# Fitting a minibinder to an Hfq-related protein

A tryptophan sits on a strand of the target, an Hfq-related domain-containing protein from Synechococcales, with other nonpolar side chains and acidic loops nearby. The binder facing this site is an 87-residue minibinder.

Target sequence: MAPDHELDTSLPGVRLLQQWIRQRRTISIQLASGLELQGRLLWQDSEFLALLLAGAERPELVARGRIERIRSLDGDPSTATMPSPRLPLPPI

Starting binder sequence: SLRLEEFEVSREQLEALAAGELEEPEWYASQLISLLRARRRLERGRPLSFEEREREAARIGEDFQRGVEEIPEETFRRAAREVLAAA

The two are predicted to dock like this:
Amino acid sequence: MAPDHELDTSLPGVRLLQQWIRQRRTISIQLASGLELQGRLLWQDSEFLALLLAGAERPELVARGRIERIRSLDGDPSTATMPSPRLPLPPI
Amino acid sequence: SLRLEEFEVSREQLEALAAGELEEPEWYASQLISLLRARRRLERGRPLSFEEREREAARIGEDFQRGVEEIPEETFRRAAREVLAAA
């Protein structure tokens, strides 16, 4: 099934990845093929993660459907304050 | 037309981004990229192959990766304006 076309920021996994992007964490992605990629997650959308490998000038796009596991390599300091991914303040 | 509520971002947030008034605009890069892709999907009206979607995502994301150390504020302002024009 192809991934949908909207990024659903209400999902806990999406929120965690957004936190890791903001924190500039190094992550490890294990693909279904068995290949492991390590780098910094720059952004995500509904279908892709953009992973910047060490020494690369441009990120590699990794399709979510190819991913088996994702973990942070920076030693997880638990759930430090998680920003609301959706809401700045109401209109002024 | 582009429906902002499906992307969990408000019109007020986009207006603030377009004006350069949000303190941490990089927090919204993923939402802006998703909205820009949704706008292009509406305009073209046909499905894309996986390779075409990958190229589209790479092209849109490239604007959010330019710059030596930080994404220029103008990138976020321009993206927010483009999304607002389609909303």

All structures and binding outcomes here are computed, and none is measured. Each round makes one or more replacements in the incumbent, the best design so far, and compares the variant with it. Replacements are always in the binder.

## Round 1: R53L + A58L

On binder helix 3, R53 forms a salt bridge with target E47, and A58 grazes target L61. What is the net effect of putting leucine at both positions?

Prediction: A large net loss in binding. The variant has no reliable pose. Losing the charge pair and crowding position 58 are both plausible causes, which this round cannot separate.

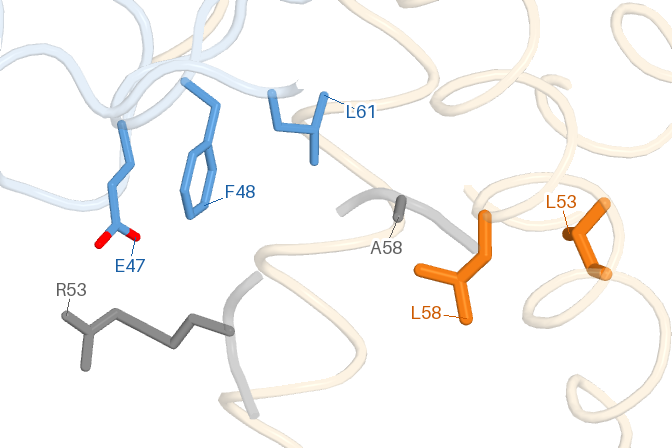
R53L + A58L laid onto the earlier pose, with old side chains gray, new ones orange, and target E47, F48 and L61 blue. In every panel, a dashed line is a polar contact in that particular model; a bond that most other predictions lack is treated as absent in the text.

## Round 2: F50K

F50, on binder helix 3, rests against target F48 and A63. True or false: with lysine here, the binder no longer binds as well as the incumbent?

Prediction: True, it binds less well. Its placement becomes uncertain, probably because a flexible, charged side chain is a poor substitute for a ring on this nonpolar patch.

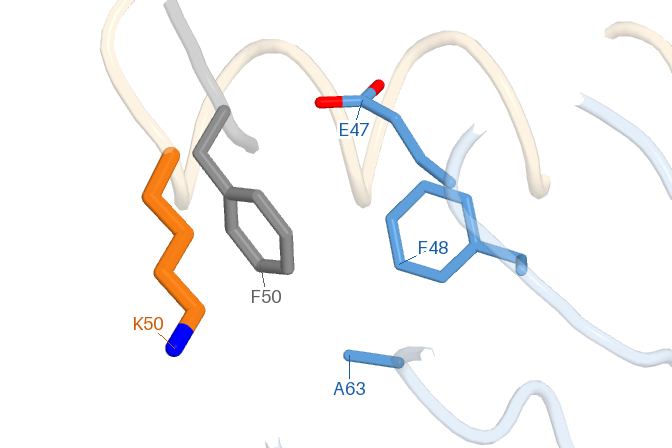
F50K beside target E47, F48 and A63.

## Round 3: R41N + A57N

R41, on binder helix 2, has no steady partner, while A57, on helix 3, lies against target F48. Does asparagine at both positions sacrifice binding strength?

Prediction: Yes, a great deal of it. No dependable complex emerges. Asparagine is polar and a weak helix former, so it may suit neither site, but the blame cannot be divided.

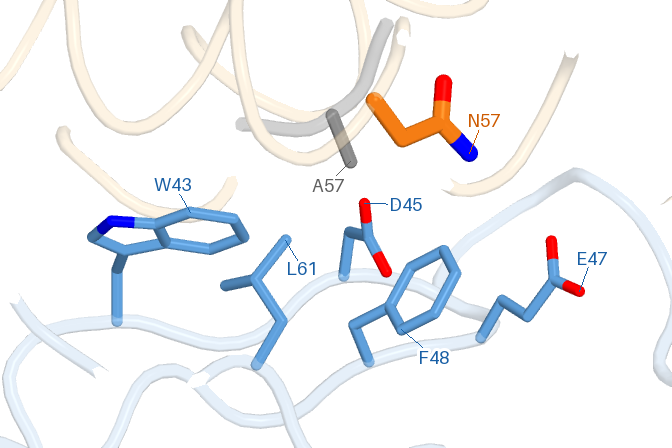
A57N laid onto the earlier pose near target W43, F48 and L61.

## Round 4: A57E

This time binder A57 alone changes, trading the methyl group that meets target F48 for a glutamate side chain. Does that reduce the binder's hold?

Prediction: Yes, the hold is greatly reduced. The pose is unresolved. A longer, polar side chain probably fits badly against target F48, and its charge may repel target D45 and E47.

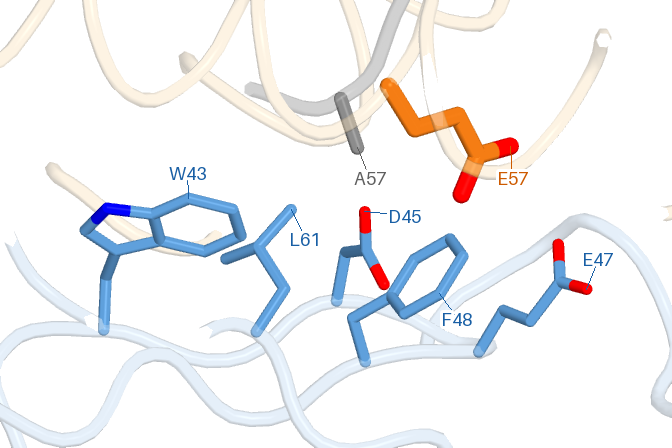
A57E laid onto the earlier pose near target D45, E47 and F48.

## Round 5: E8G

E8, in a binder loop, hydrogen-bonds to target T9 and the backbone of S10, but lies near the like charge of target D8. Should E8G be considered a gain-of-binding variant?

Prediction: Yes, it gains binding and becomes the incumbent. G8 only brushes target L7 and T9, the pose shifts, and binder F7 gains contact with target H5. Relief from repulsion, or a freer and less bulky loop, may outweigh the lost hydrogen bonds.

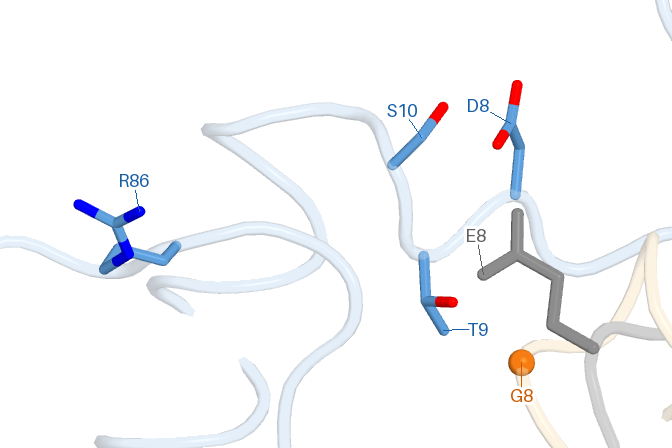
E8G beside target D8, T9 and S10.

## Round 6: Y28V + A38T

On binder helix 2, Y28 just reaches target P91, and A38 skims target H5. Can you tell whether Y28V + A38T compromises binding?

Prediction: Binding is severely compromised. The variant cannot be placed reliably, and such faint contacts do not explain why. Both new side chains branch at the beta carbon, so either might unsettle the helix.

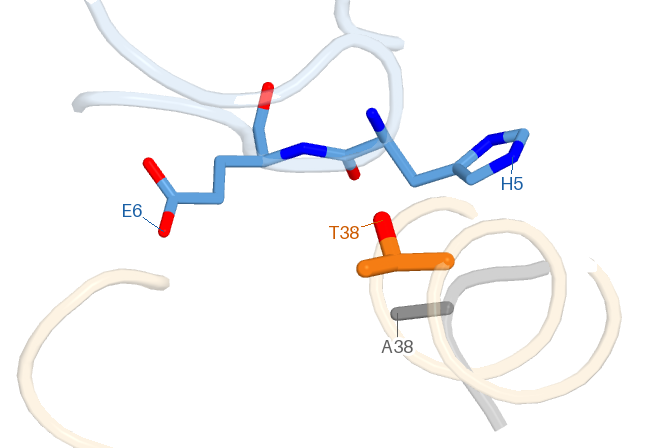
A38T laid onto the earlier pose near target H5 and E6.

## Round 7: G67I

G67, on binder helix 3, makes glancing contact with target R40 and L52. What is the net effect of isoleucine here?

Prediction: A large net loss in binding. No convincing pose remains. Isoleucine's branched bulk may be hard to accommodate where there was no side chain.

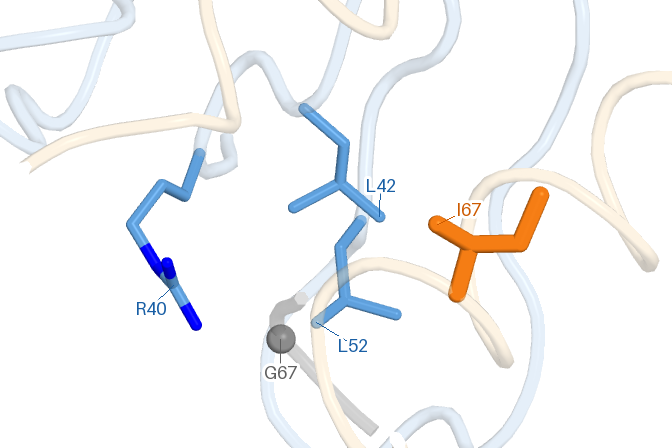
G67I laid onto the earlier pose near target R40, L42 and L52.

## Round 8: R41L + G67P

In the incumbent, R41 now leans on target H5, while G67 grazes target R40 and L52. True or false: R41L + G67P binds less well than the incumbent?

Prediction: True, binding weakens. Binder L41 keeps the H5 contact, and P67 settles against target L42 and L52. Binder E69 gains a salt bridge to target R40, while binder E62 loses its bridge to target R58. Proline may distort helix 3, though neither replacement is tested alone.

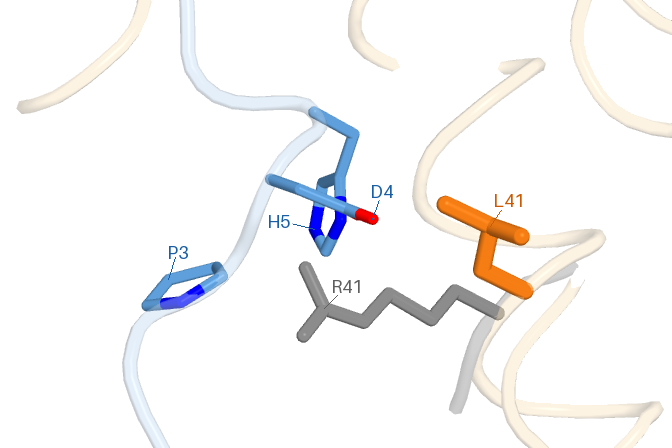
R41L beside target P3, D4 and H5.

## Round 9: G61F

G61, on binder helix 3, lightly touches the target's tryptophan, W43. Does introducing phenylalanine sacrifice binding strength?

Prediction: Yes, strength falls sharply. The binder finds no settled position. Glycine probably lets the helix approach W43 closely, leaving no room for a ring.

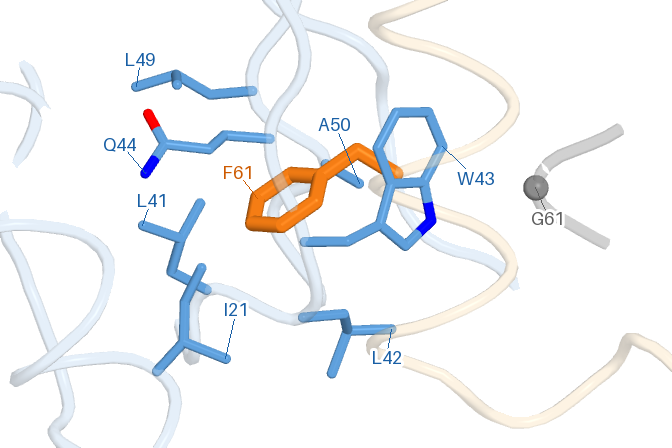
G61F laid onto the earlier pose near target L42, W43 and Q44.

## Round 10: E56D

E56, on binder helix 3, only brushes target H5. Does shortening it to aspartate, with the same charge, reduce the hold?

Prediction: Yes, the hold is reduced. D56 has no steady target partner, and binder R37 gains packing against target D45. These contacts explain little; aspartate's lower helix propensity is a possible cause.

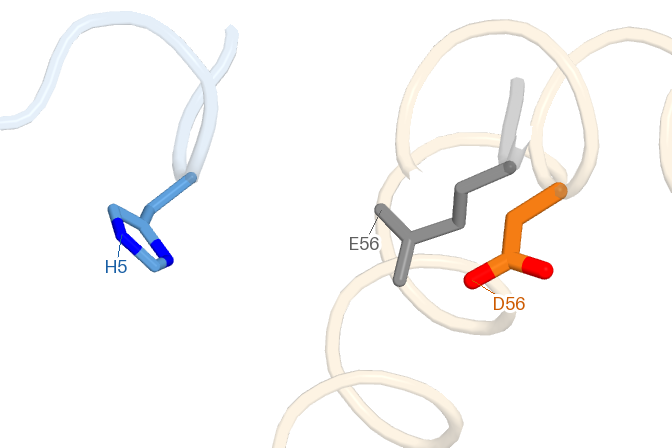
E56D beside target H5.

## Round 11: Q65Y

Q65, on binder helix 3, rests on target P59. Does tyrosine here make a gain-of-binding variant?

Prediction: No, binding is about the same, and the incumbent stays. Y65 lies against target L42 and W43 and hydrogen-bonds to the L42 backbone. These contacts may merely offset the one given up.

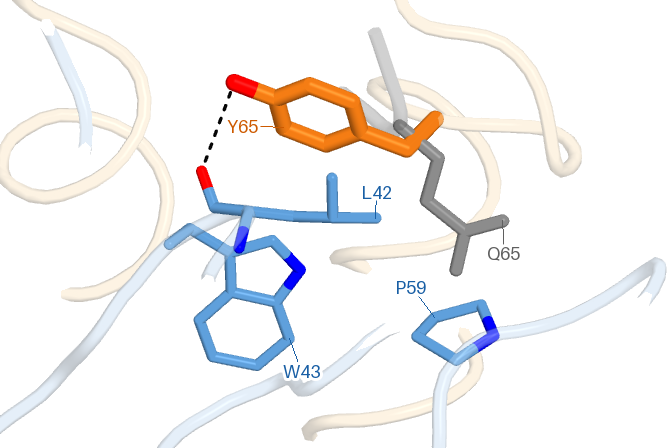
Q65Y beside target L42, W43 and P59.

## Round 12: E6R

The binder's loop residue E6 lies against another glutamate, the target's own E6. Can you tell whether arginine in the binder compromises binding?

Prediction: It strengthens binding, and E6R joins E8G in the incumbent. R6 keeps the packing and forms a salt bridge with target E6. Turning repulsion into attraction is the likely benefit.

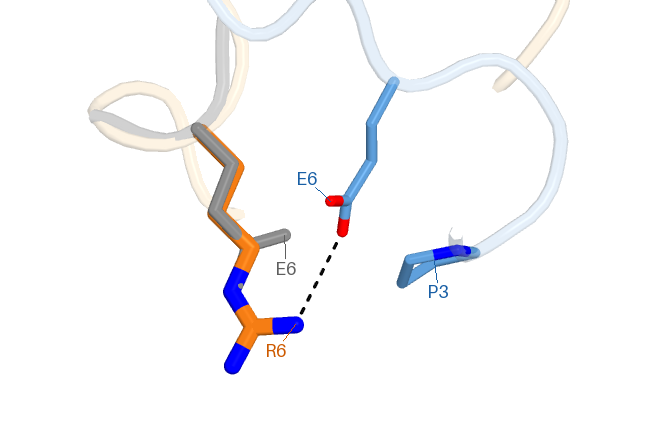
E6R beside target P3 and E6.

## Round 13: L32Y + Q65L

L32, on binder helix 2, has no steady target contact, and binder Q65 still meets target P59. What is the net effect of L32Y + Q65L?

Prediction: A large net loss in binding. There is no trustworthy pose to inspect. Tyrosine might disturb the binder's own packing, but this round alone cannot assign the loss to either replacement.

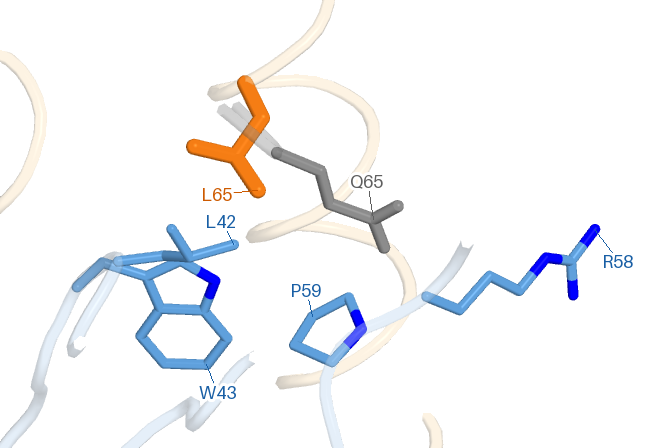
Q65L beside target L42, W43, R58 and P59.

## Round 14: G8Y

The binder's loop residue G8 skims target L7 and T9. True or false: with tyrosine here, the binder no longer matches the incumbent?

Prediction: True, it binds less well. Y8 packs against target D8 and hydrogen-bonds to it, but the pose shifts. Binder A58 and E62 gain packing, while binder R37 and Q65 part from target H5 and P59, respectively. Since glycine outranks both glutamate and tyrosine, small size or flexibility probably matters here.

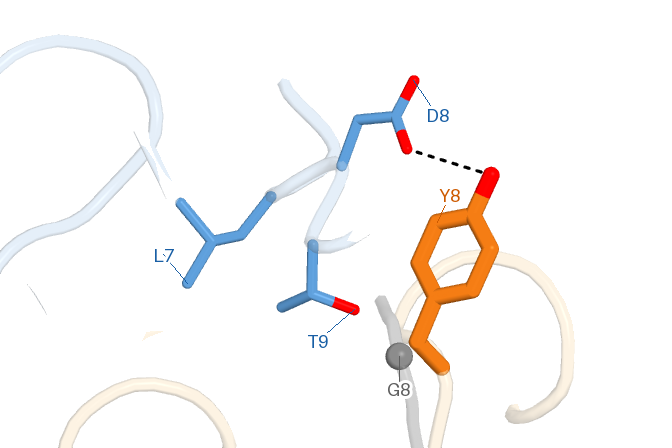
G8Y beside target L7, D8 and T9.

## Round 15: R37L

R37, on binder helix 2, leans on target H5 and forms salt bridges with target D45 and E47. Does leucine here sacrifice binding strength?

Prediction: Yes, much of it is sacrificed. No reliable pose is found. A shorter, uncharged side chain cannot pair with the acidic loop, which likely explains the loss.

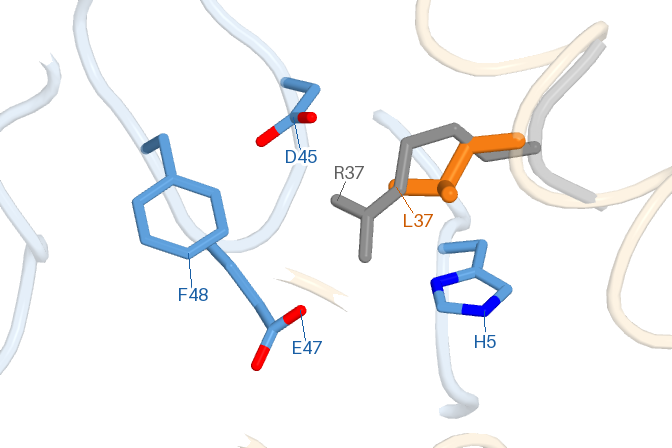
R37L laid onto the earlier pose near target H5, D45 and E47.

## Round 16: E56Y

Binder E56, in marginal contact with target H5, now becomes tyrosine. Does this reduce the hold?

Prediction: Yes, the hold is much weaker. Y56 finds no steady partner. Despite some new packing elsewhere, binder S30 and Q31 lose hydrogen bonds to target Q18, and binder R37 leaves target H5. The effect seems indirect, perhaps passing through the stability or arrangement of the helices.

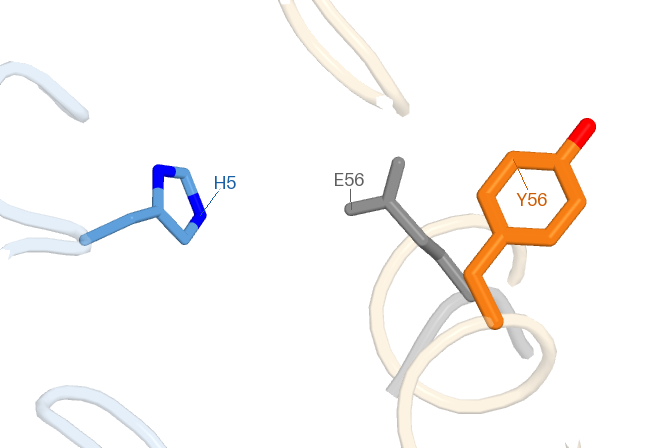
E56Y beside target H5.

## Round 17: E56P

The same glutamate, within binder helix 3 and just reaching target H5, becomes proline. Should this count as a gain-of-binding variant?

Prediction: No, it loses binding heavily. Its placement is uncertain. Proline lacks the backbone hydrogen a helix needs, and all three replacements fit the idea that E56 supports the binder's structure.

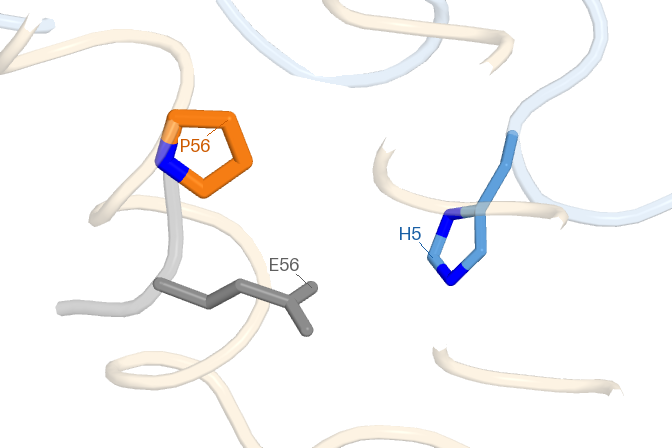
E56P laid onto the earlier pose near target H5.

## Round 18: E54M + Q65L

On binder helix 3, E54 lies against target F48, and Q65 against target P59. Can you tell whether E54M + Q65L compromises binding?

Prediction: It strengthens binding, and both replacements enter the incumbent. M54 contacts target F48 and L61, L65 covers target L42 and W43, and binder A58 settles onto target L61. Nonpolar side chains probably suit these strands better, though neither earns the credit alone. The result also casts suspicion on L32Y in round 13.

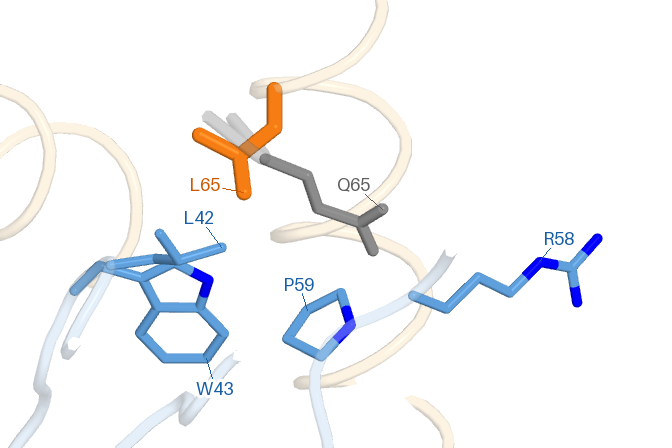
Q65L with target L42, W43, R58 and P59.

## Round 19: G61A

Binder G61, which grazes target W43, receives just a methyl group. What is the net effect?

Prediction: A large net loss in binding. No dependable pose survives. Alanine normally favors helices, so its sharing phenylalanine's fate suggests that there is no room here for any side chain.

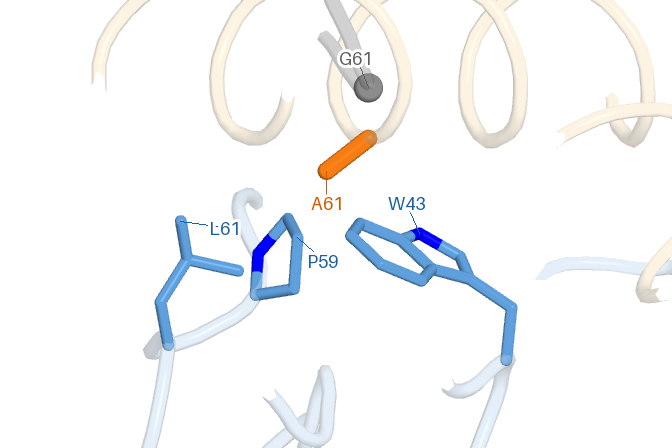
G61A beside target W43, P59 and L61.

## The highest-ranked design

The best variant carries E6R + E8G + E54M + Q65L. It is predicted to bind far better than the start, with a confidently modelled interface.

Final binder sequence: SLRLERFGVSREQLEALAAGELEEPEWYASQLISLLRARRRLERGRPLSFEERMREAARIGEDFLRGVEEIPEETFRRAAREVLAAA

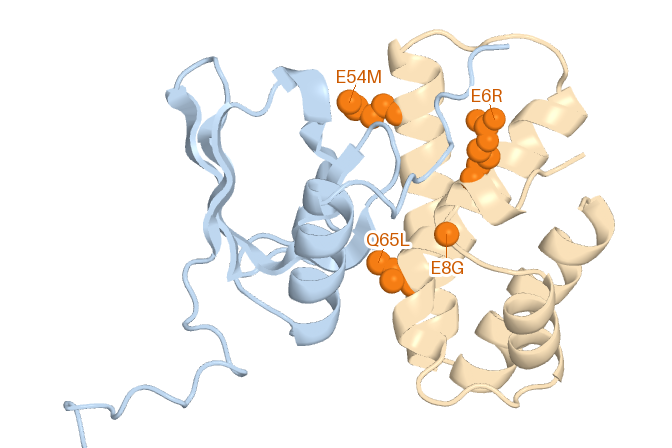
The whole final complex, with the target pale blue, the binder pale orange, and side chains that differ from the start as orange spheres.

## What this target wants from a binder

The predictions favor a close nonpolar fit over target L42, W43, F48, L61 and A63. Binder helix 3 supplies it with an aromatic F50, the hydrophobic M54 and L65 (favored as a pair), and small residues between them: A57, A58 and G61. From helix 2, I33 meets target W43, while W27 and S30 meet target R22 and Q44, although these three positions are untested.

Around that patch, the predictions favor complementary charges. Binder R37 pairs with target D45 and E47, binder R53 with target E47, binder R6 with target E6, and binder E62 with target R58. At loop position 8 of the binder, glycine is the best residue tried.

In the binder, the predictions argue against removing the charge at 37, adding charge at 50 or 57, giving 61 a side chain, or adding bulk at 67. They also favor keeping E56 despite its faint contact, so a residue that hardly meets the target should not be assumed free to change.